# Designing a minibinder against a WXG100 family protein

The target is a WXG100 family type VII secretion target from Bacillaceae.

Target sequence: MNEMDRFNQLMRSVMNTEGDCYAVQQLRGEMIQLMDQFTGIIHQTTNHVSEAAHDWKGKSADGFHRIMEEATDAFTSVYEHMNQMISGLQREEARLAELAAQLEEKARESIR

Starting binder: MEEELEDFEEIKSFLISFYSKVDGVVDDDDEEIEEEKEDLLESLSDFINKLTSLQDAYIKLNS

Structure prediction before any mutation:
Amino acid sequence: MNEMDRFNQLMRSVMNTEGDCYAVQQLRGEMIQLMDQFTGIIHQTTNHVSEAAHDWKGKSADGFHRIMEEATDAFTSVYEHMNQMISGLQREEARLAELAAQLEEKARESIR
Amino acid sequence: MEEELEDFEEIKSFLISFYSKVDGVVDDDDEEIEEEKEDLLESLSDFINKLTSLQDAYIKLNS
């Protein structure tokens, strides 16, 4: 492989990696926005439902409160997994940015 | 009651859209992100099911 062919191959890899980094960055931003919307909507709804159910009594009310507790637990699990994925996307964004920088340095070295 | 029921429908619509966006994330080269994605999708599916159960119970208590 001659020096120009190696340079062109490396610069194509830089461009692809930068494209992937941008896509991950956009996805992370969308996840953060969705997480904010998710928590806001859930808090509003659970507050409304809890107020409406506050004076309910009997066996049907006991079943409702048990189901509410299960939903709250499931919400907590979603929230934890959303944070884990956002952190993962941040790690991947940083890795791709560093990889692109390394590939560009190699490309510049290939044509000295 | 009508406000709370509209809240349930709004949340379910949001979660279906959110699930679809998460499911569309593809990174075959990052096994950790793919695992985190699958964990999130599973927890979203479970939460959607729990919300449906909660909605049904809420309707029964108000009938």

All structures and outcomes here are computed predictions, plausible but unverified by experiment.

## The binder's second helix

Trial 1 is F47Y. The binder's Phe47 nestles among target Phe38, Ile42, Ala74, Phe75 and Val78. Is the variant predicted to gain or lose affinity?

Result: It loses predicted affinity, and no reliable binding arrangement emerges. The added hydroxyl is probably hard to bury in such nonpolar surroundings. The starting design remains the parent.

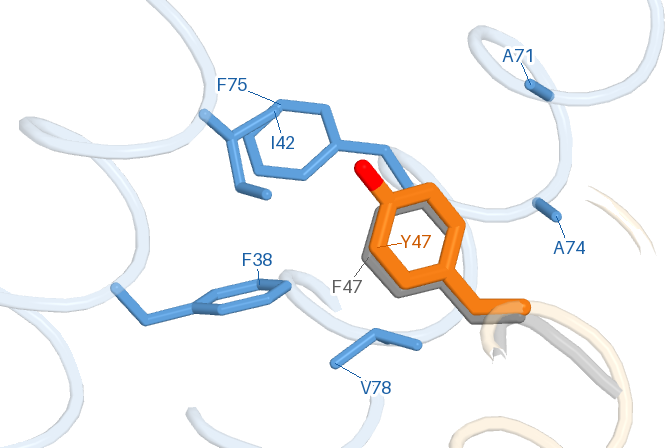
F47Y, with the old side chain in gray, the new one in orange, and target residues including Phe38, Ile42 and Phe75 in blue. Each close-up shows one of several predicted models, with close polar atoms joined by dashes; the discussion ignores those that don't recur across predictions.

Trial 2 is L54H. The binder's Leu54 rests against target Phe64, Ile67 and Met68. Keep or toss, for predicted binding?

Result: Toss; predicted binding worsens sharply. The binder's placement becomes uncertain, likely because histidine's polar ring suits this greasy patch poorly.

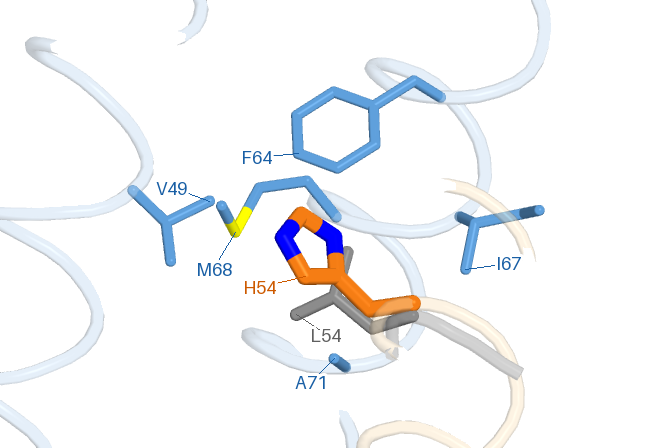
L54H, overlaid on the parent's pose, beside target Phe64, Ile67 and Met68.

Trial 3 is L44F. The binder's Leu44 contacts target Val78. What is the expected affinity change?

Result: None to speak of, so the parent stays. Phe44 only grazes Val78, suggesting that the extra bulk adds little useful packing.

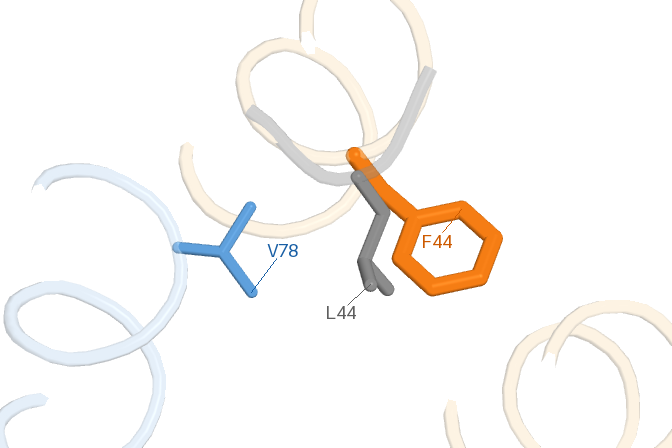
L44F next to target Val78.

## Around the target's Phe38

Trial 4 is L15T. Leu15, in the binder's first helix, leans on target Phe38. Is the mutation predicted to strengthen or weaken binding?

Result: It is predicted to strengthen binding greatly, and the variant becomes the parent. Thr15 still touches Phe38, and the binder's Phe18 now reaches that ring too. Binder Glu4 also meets target Ala52, while binder Ala57 leaves target Phe64. A smaller side chain may let the helix settle more snugly.

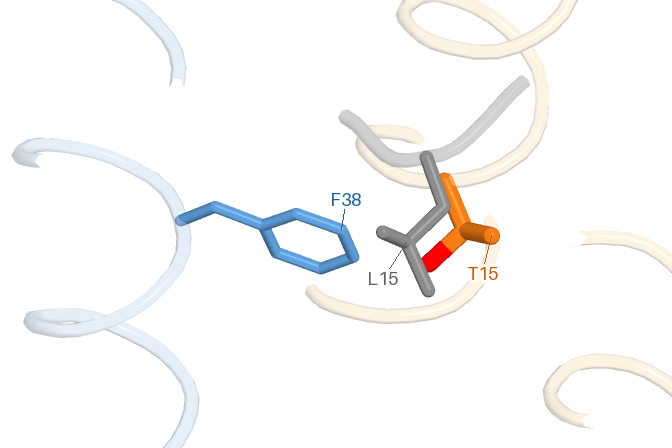
L15T next to target Phe38.

Trial 5 is F18Q. The binder's Phe18 sits among target Met31, Leu34, Phe38 and Met82. Does the modelled affinity rise or fall?

Result: It falls steeply, and no dependable pose is found. Glutamine's amide would probably lack hydrogen-bond partners in this hydrophobic pocket. The parent keeps Phe18.

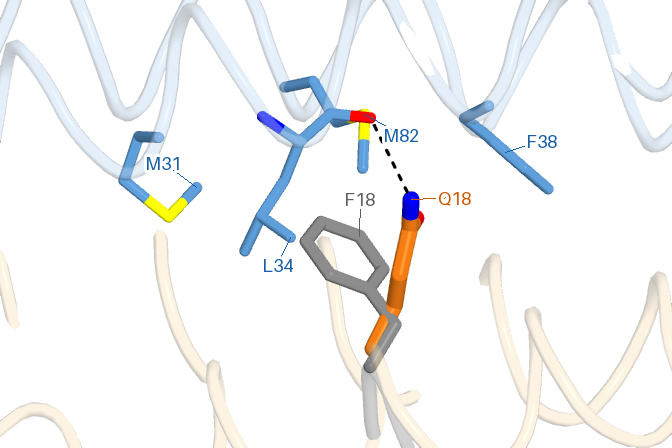
F18Q among target Met31, Leu34, Phe38 and Met82.

## Along the target's long C-terminal helix

Trial 6 is E36Q. The binder's Glu36 touches target Met85 and forms a salt bridge with target Arg91. Does predicted binding say keep or toss?

Result: Keep; predicted binding improves, and E36Q joins L15T in the parent. Gln36 gives up the salt bridge, stays against Met85 and hydrogen-bonds to the backbone of target Gln84. Unlike a charged carboxylate, an amide can donate a hydrogen bond, which may explain the gain.

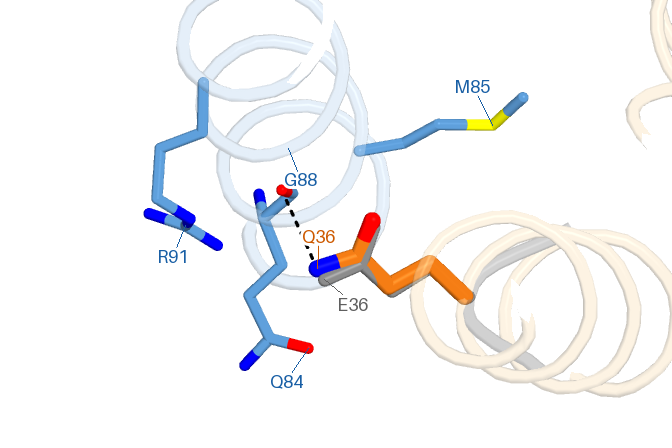
E36Q near target Gln84, Met85 and Arg91.

Trial 7 is D39W. The binder's Asp39 lies against target His81. How is affinity expected to change?

Result: A large decrease is expected, so Asp39 stays. The binder shifts, putting Trp39 against target Ile41 and Gln44, while binder Asp7 and Phe8 lose their hold on target Thr45, His48 and Val49. The big ring may favor a different patch at the expense of the original fit.

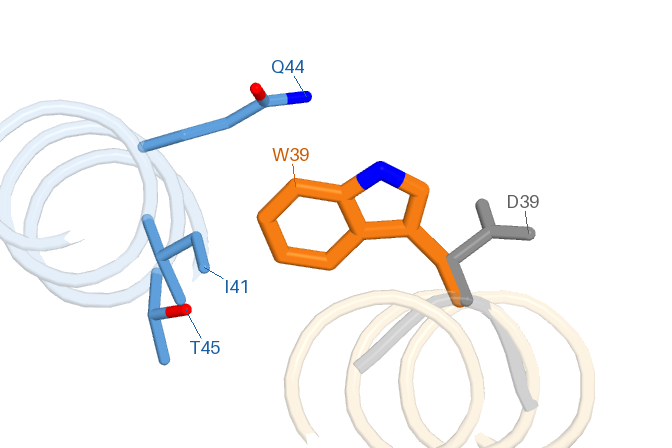
D39W, with the old binder overlaid on the new pose, near target Ile41, Gln44 and Thr45.

## The Trp56 patch and the central pockets

Trial 8 is Y58N. The binder's Tyr58 spans target Val49, Ala52, Trp56 and Phe64. Should binding be stronger or weaker in the prediction?

Result: It is predicted to be weaker, and the parent stands. Asn58 reaches only Phe64, and is probably too short and polar to cover the patch.

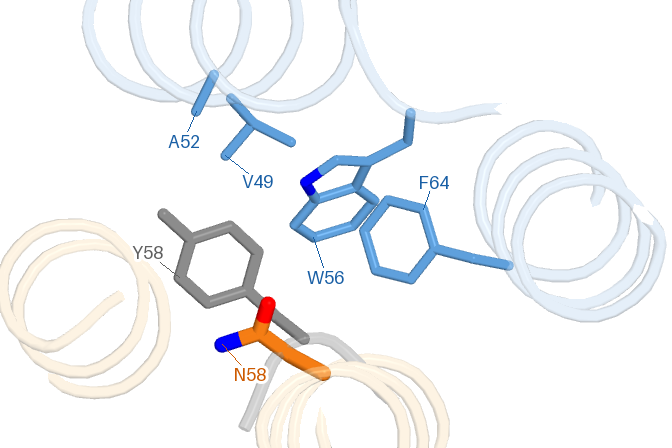
Y58N beside target Val49, Ala52, Trp56 and Phe64.

Trial 9 is L40I. The binder's Leu40 fits against target His81 and Met82. Is the variant predicted to gain or lose affinity?

Result: It loses a great deal of predicted affinity and is dropped. Ile40 retains those neighbors and adds target Met85, so its own contacts do not explain the loss. Branching next to the backbone may disturb the helix or its seating: binder Phe47 loses target Val78, and binder Phe14 loses target Leu34.

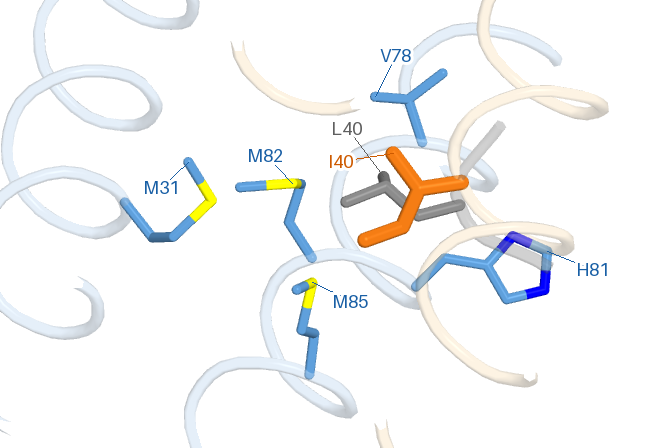
L40I near target His81, Met82 and Met85.

Trial 10 is F18L. The binder's Phe18 again starts out against target Met31, Leu34, Phe38 and Met82. On predicted binding, keep or toss?

Result: Keep; predicted binding improves, and the parent now carries L15T+E36Q+F18L. Leu18 lets go of Met31 but holds the rest. Taken with F18Q, this suggests that the pocket needs a nonpolar side chain, and that leucine fits more comfortably than a rigid ring.

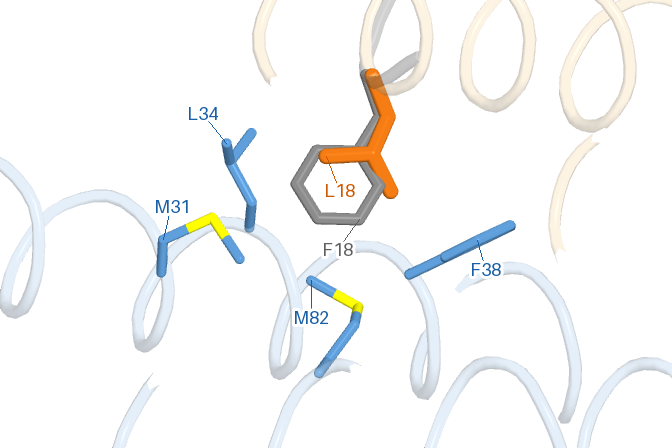
F18L among target Met31, Leu34, Phe38 and Met82.

Trial 11 is Y58F. The binder's Tyr58 covers target Val49, Ala52, Trp56 and Phe64. What is the expected affinity change?

Result: Essentially none, and Tyr58 is retained. Phe58 covers the same residues. Alongside Y58N, this implies that the ring does the work and the hydroxyl is dispensable.

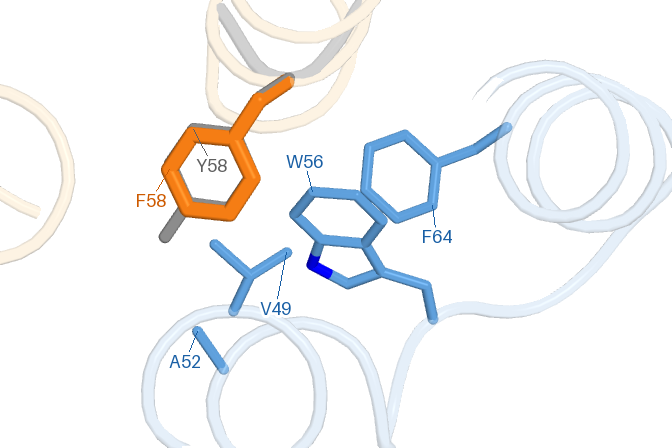
Y58F beside target Val49, Ala52, Trp56 and Phe64.

## The loop and the outer turns of the helices

Trial 12 is V25I. Val25, in the binder's loop, touches target Leu27 and Met85. Is the mutation predicted to strengthen or weaken binding?

Result: Neither; predicted binding stays about the same, as does the parent. Ile25 has the same partners, so its extra carbon seems to add little.

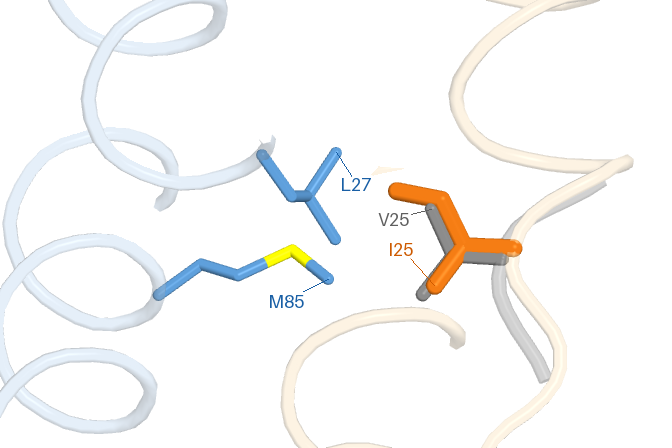
V25I beside target Leu27 and Met85.

Trial 13 is E3K. The binder's Glu3 rests on target His48. Does the modelled affinity rise or fall?

Result: Neither; it hardly moves, and Glu3 stays. Lys3 also rests on His48, suggesting that the sign of the charge matters little here.

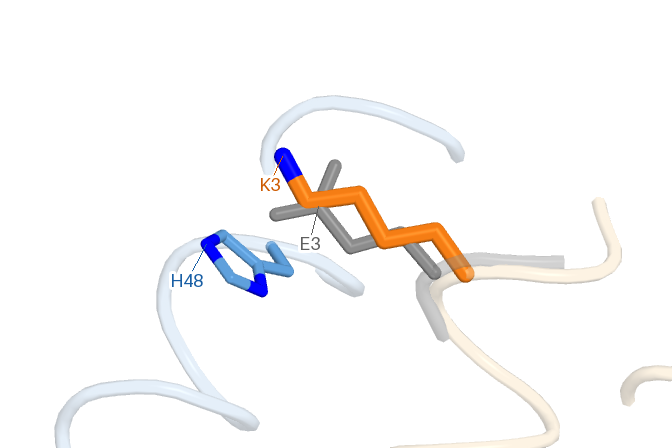
E3K next to target His48.

Trial 14 is I11V. The binder's Ile11 sits against target Ile41, Ile42 and Thr45. Keep or toss, going by predicted binding?

Result: Either would do, as predicted binding is about the same; the parent keeps Ile11. Valine reaches the same residues, apparently preserving enough of the branched, nonpolar shape.

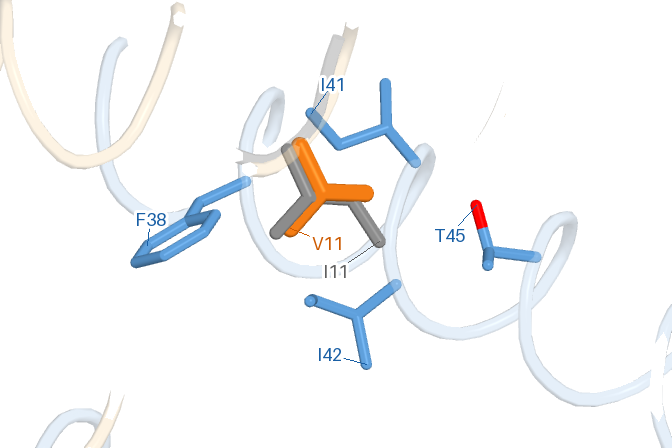
I11V beside target Ile41, Ile42 and Thr45.

Trial 15 is N62A. The binder's Asn62 touches target Trp56. How is affinity expected to change?

Result: No real change is expected, and Asn62 remains. Ala62 still touches Trp56, so the amide probably contributes little.

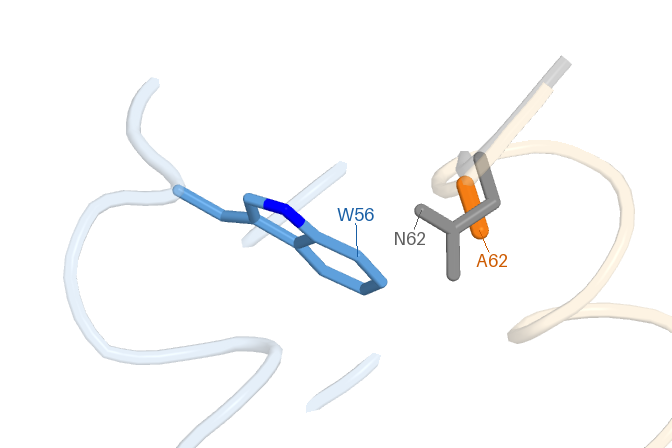
N62A next to target Trp56.

## The middle of the interface

Trial 16 is D39Q. The binder's Asp39 contacts target His81. Should binding be stronger or weaker in the prediction?

Result: Neither; predicted binding is about level, and the parent is unchanged. Gln39 stays against His81 and adds a hydrogen bond involving the backbone, without evident benefit. The site seems to accept a modest polar residue, charged or not, far better than tryptophan.

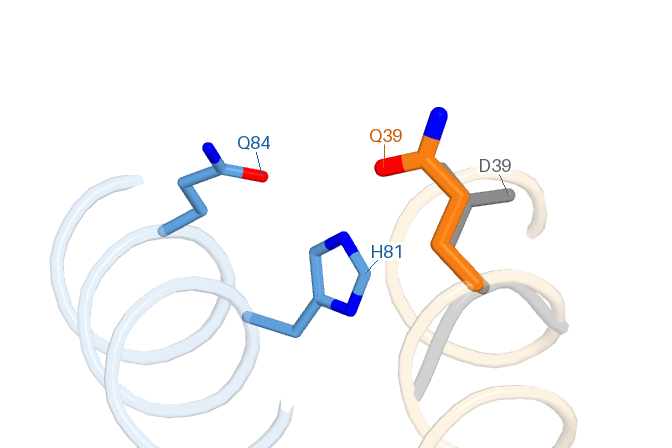
D39Q near target His81 and Gln84.

Trial 17 is L40N. The binder's Leu40 is seated against target His81 and Met82. Is the variant predicted to gain or lose affinity?

Result: It loses predicted affinity heavily, with no convincing pose, and Leu40 stays. Asparagine branches at the same point as leucine but is polar. Since isoleucine also fares badly, the site probably needs both leucine's shape and its hydrophobicity.

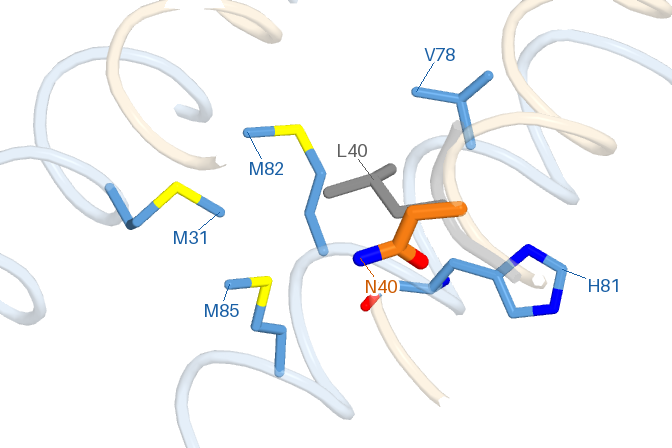
L40N, overlaid on the parent's pose, near target His81, Met82 and Met85.

Trial 18 is F14G. The binder's Phe14 lies across target Leu34, Gln37, Phe38 and Ile41. Keep or toss, for predicted binding?

Result: Toss; predicted binding is much worse. Gly14 makes no lasting contact with the target, and the salt bridge from binder Lys21 to target Glu30 disappears. Removing the ring likely leaves a gap, and glycine may also loosen the helix.

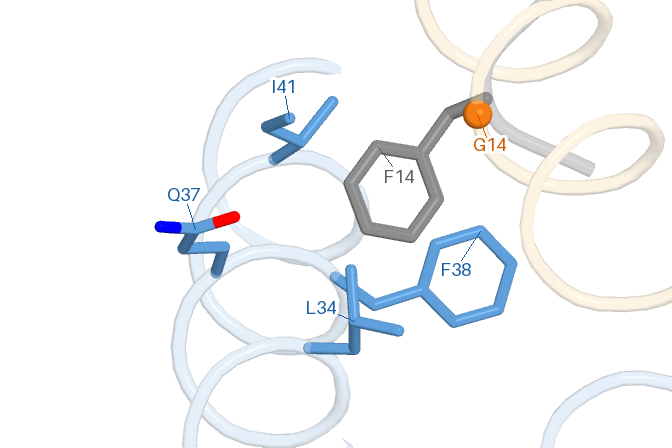
F14G beside target Leu34, Gln37, Phe38 and Ile41.

## What this target wants from a binder

The best design overall is L15T+E36Q+F18L. It is predicted to bind far better than the starting design, with a confidently modelled interface.

Final binder: MEEELEDFEEIKSFTISLYSKVDGVVDDDDEEIEEQKEDLLESLSDFINKLTSLQDAYIKLNS

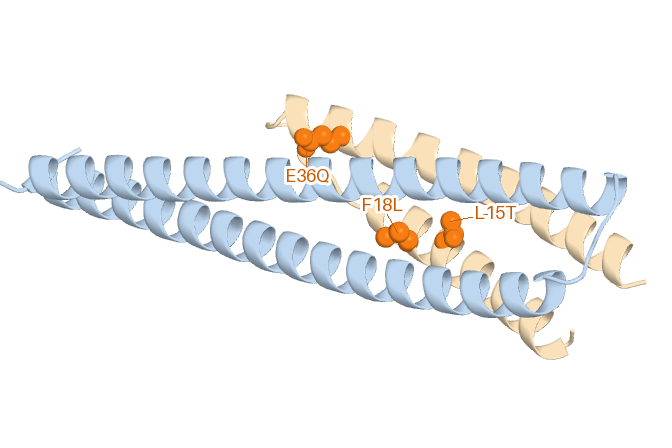
The final complex, with the target in pale blue, the binder in pale orange and side chains that differ from the start as orange spheres.

The predictions favor two helices presenting a well-fitted nonpolar face. Around the target's Phe38, the binder does best with phenylalanine at 14 and 47, leucine at 18 and the smaller threonine at 15. It also needs leucine at 40 against target His81 and Met82, leucine at 54 against target Phe64, Ile67 and Met68, and an aromatic ring at 58 beside target Trp56.

Among polar binder positions, the predictions prefer glutamine at 36, bonded to the backbone of target Gln84, and accept aspartate or glutamine at 39. Positions 3, 11, 25, 44 and 62 each tolerate the one substitution tried.

The predictions argue against polar replacements at binder positions 18, 40, 47 and 54, a short polar residue at 58, glycine at 14 and tryptophan at 39. Even isoleucine for leucine at 40 is costly, so shape appears to count as well as hydrophobicity.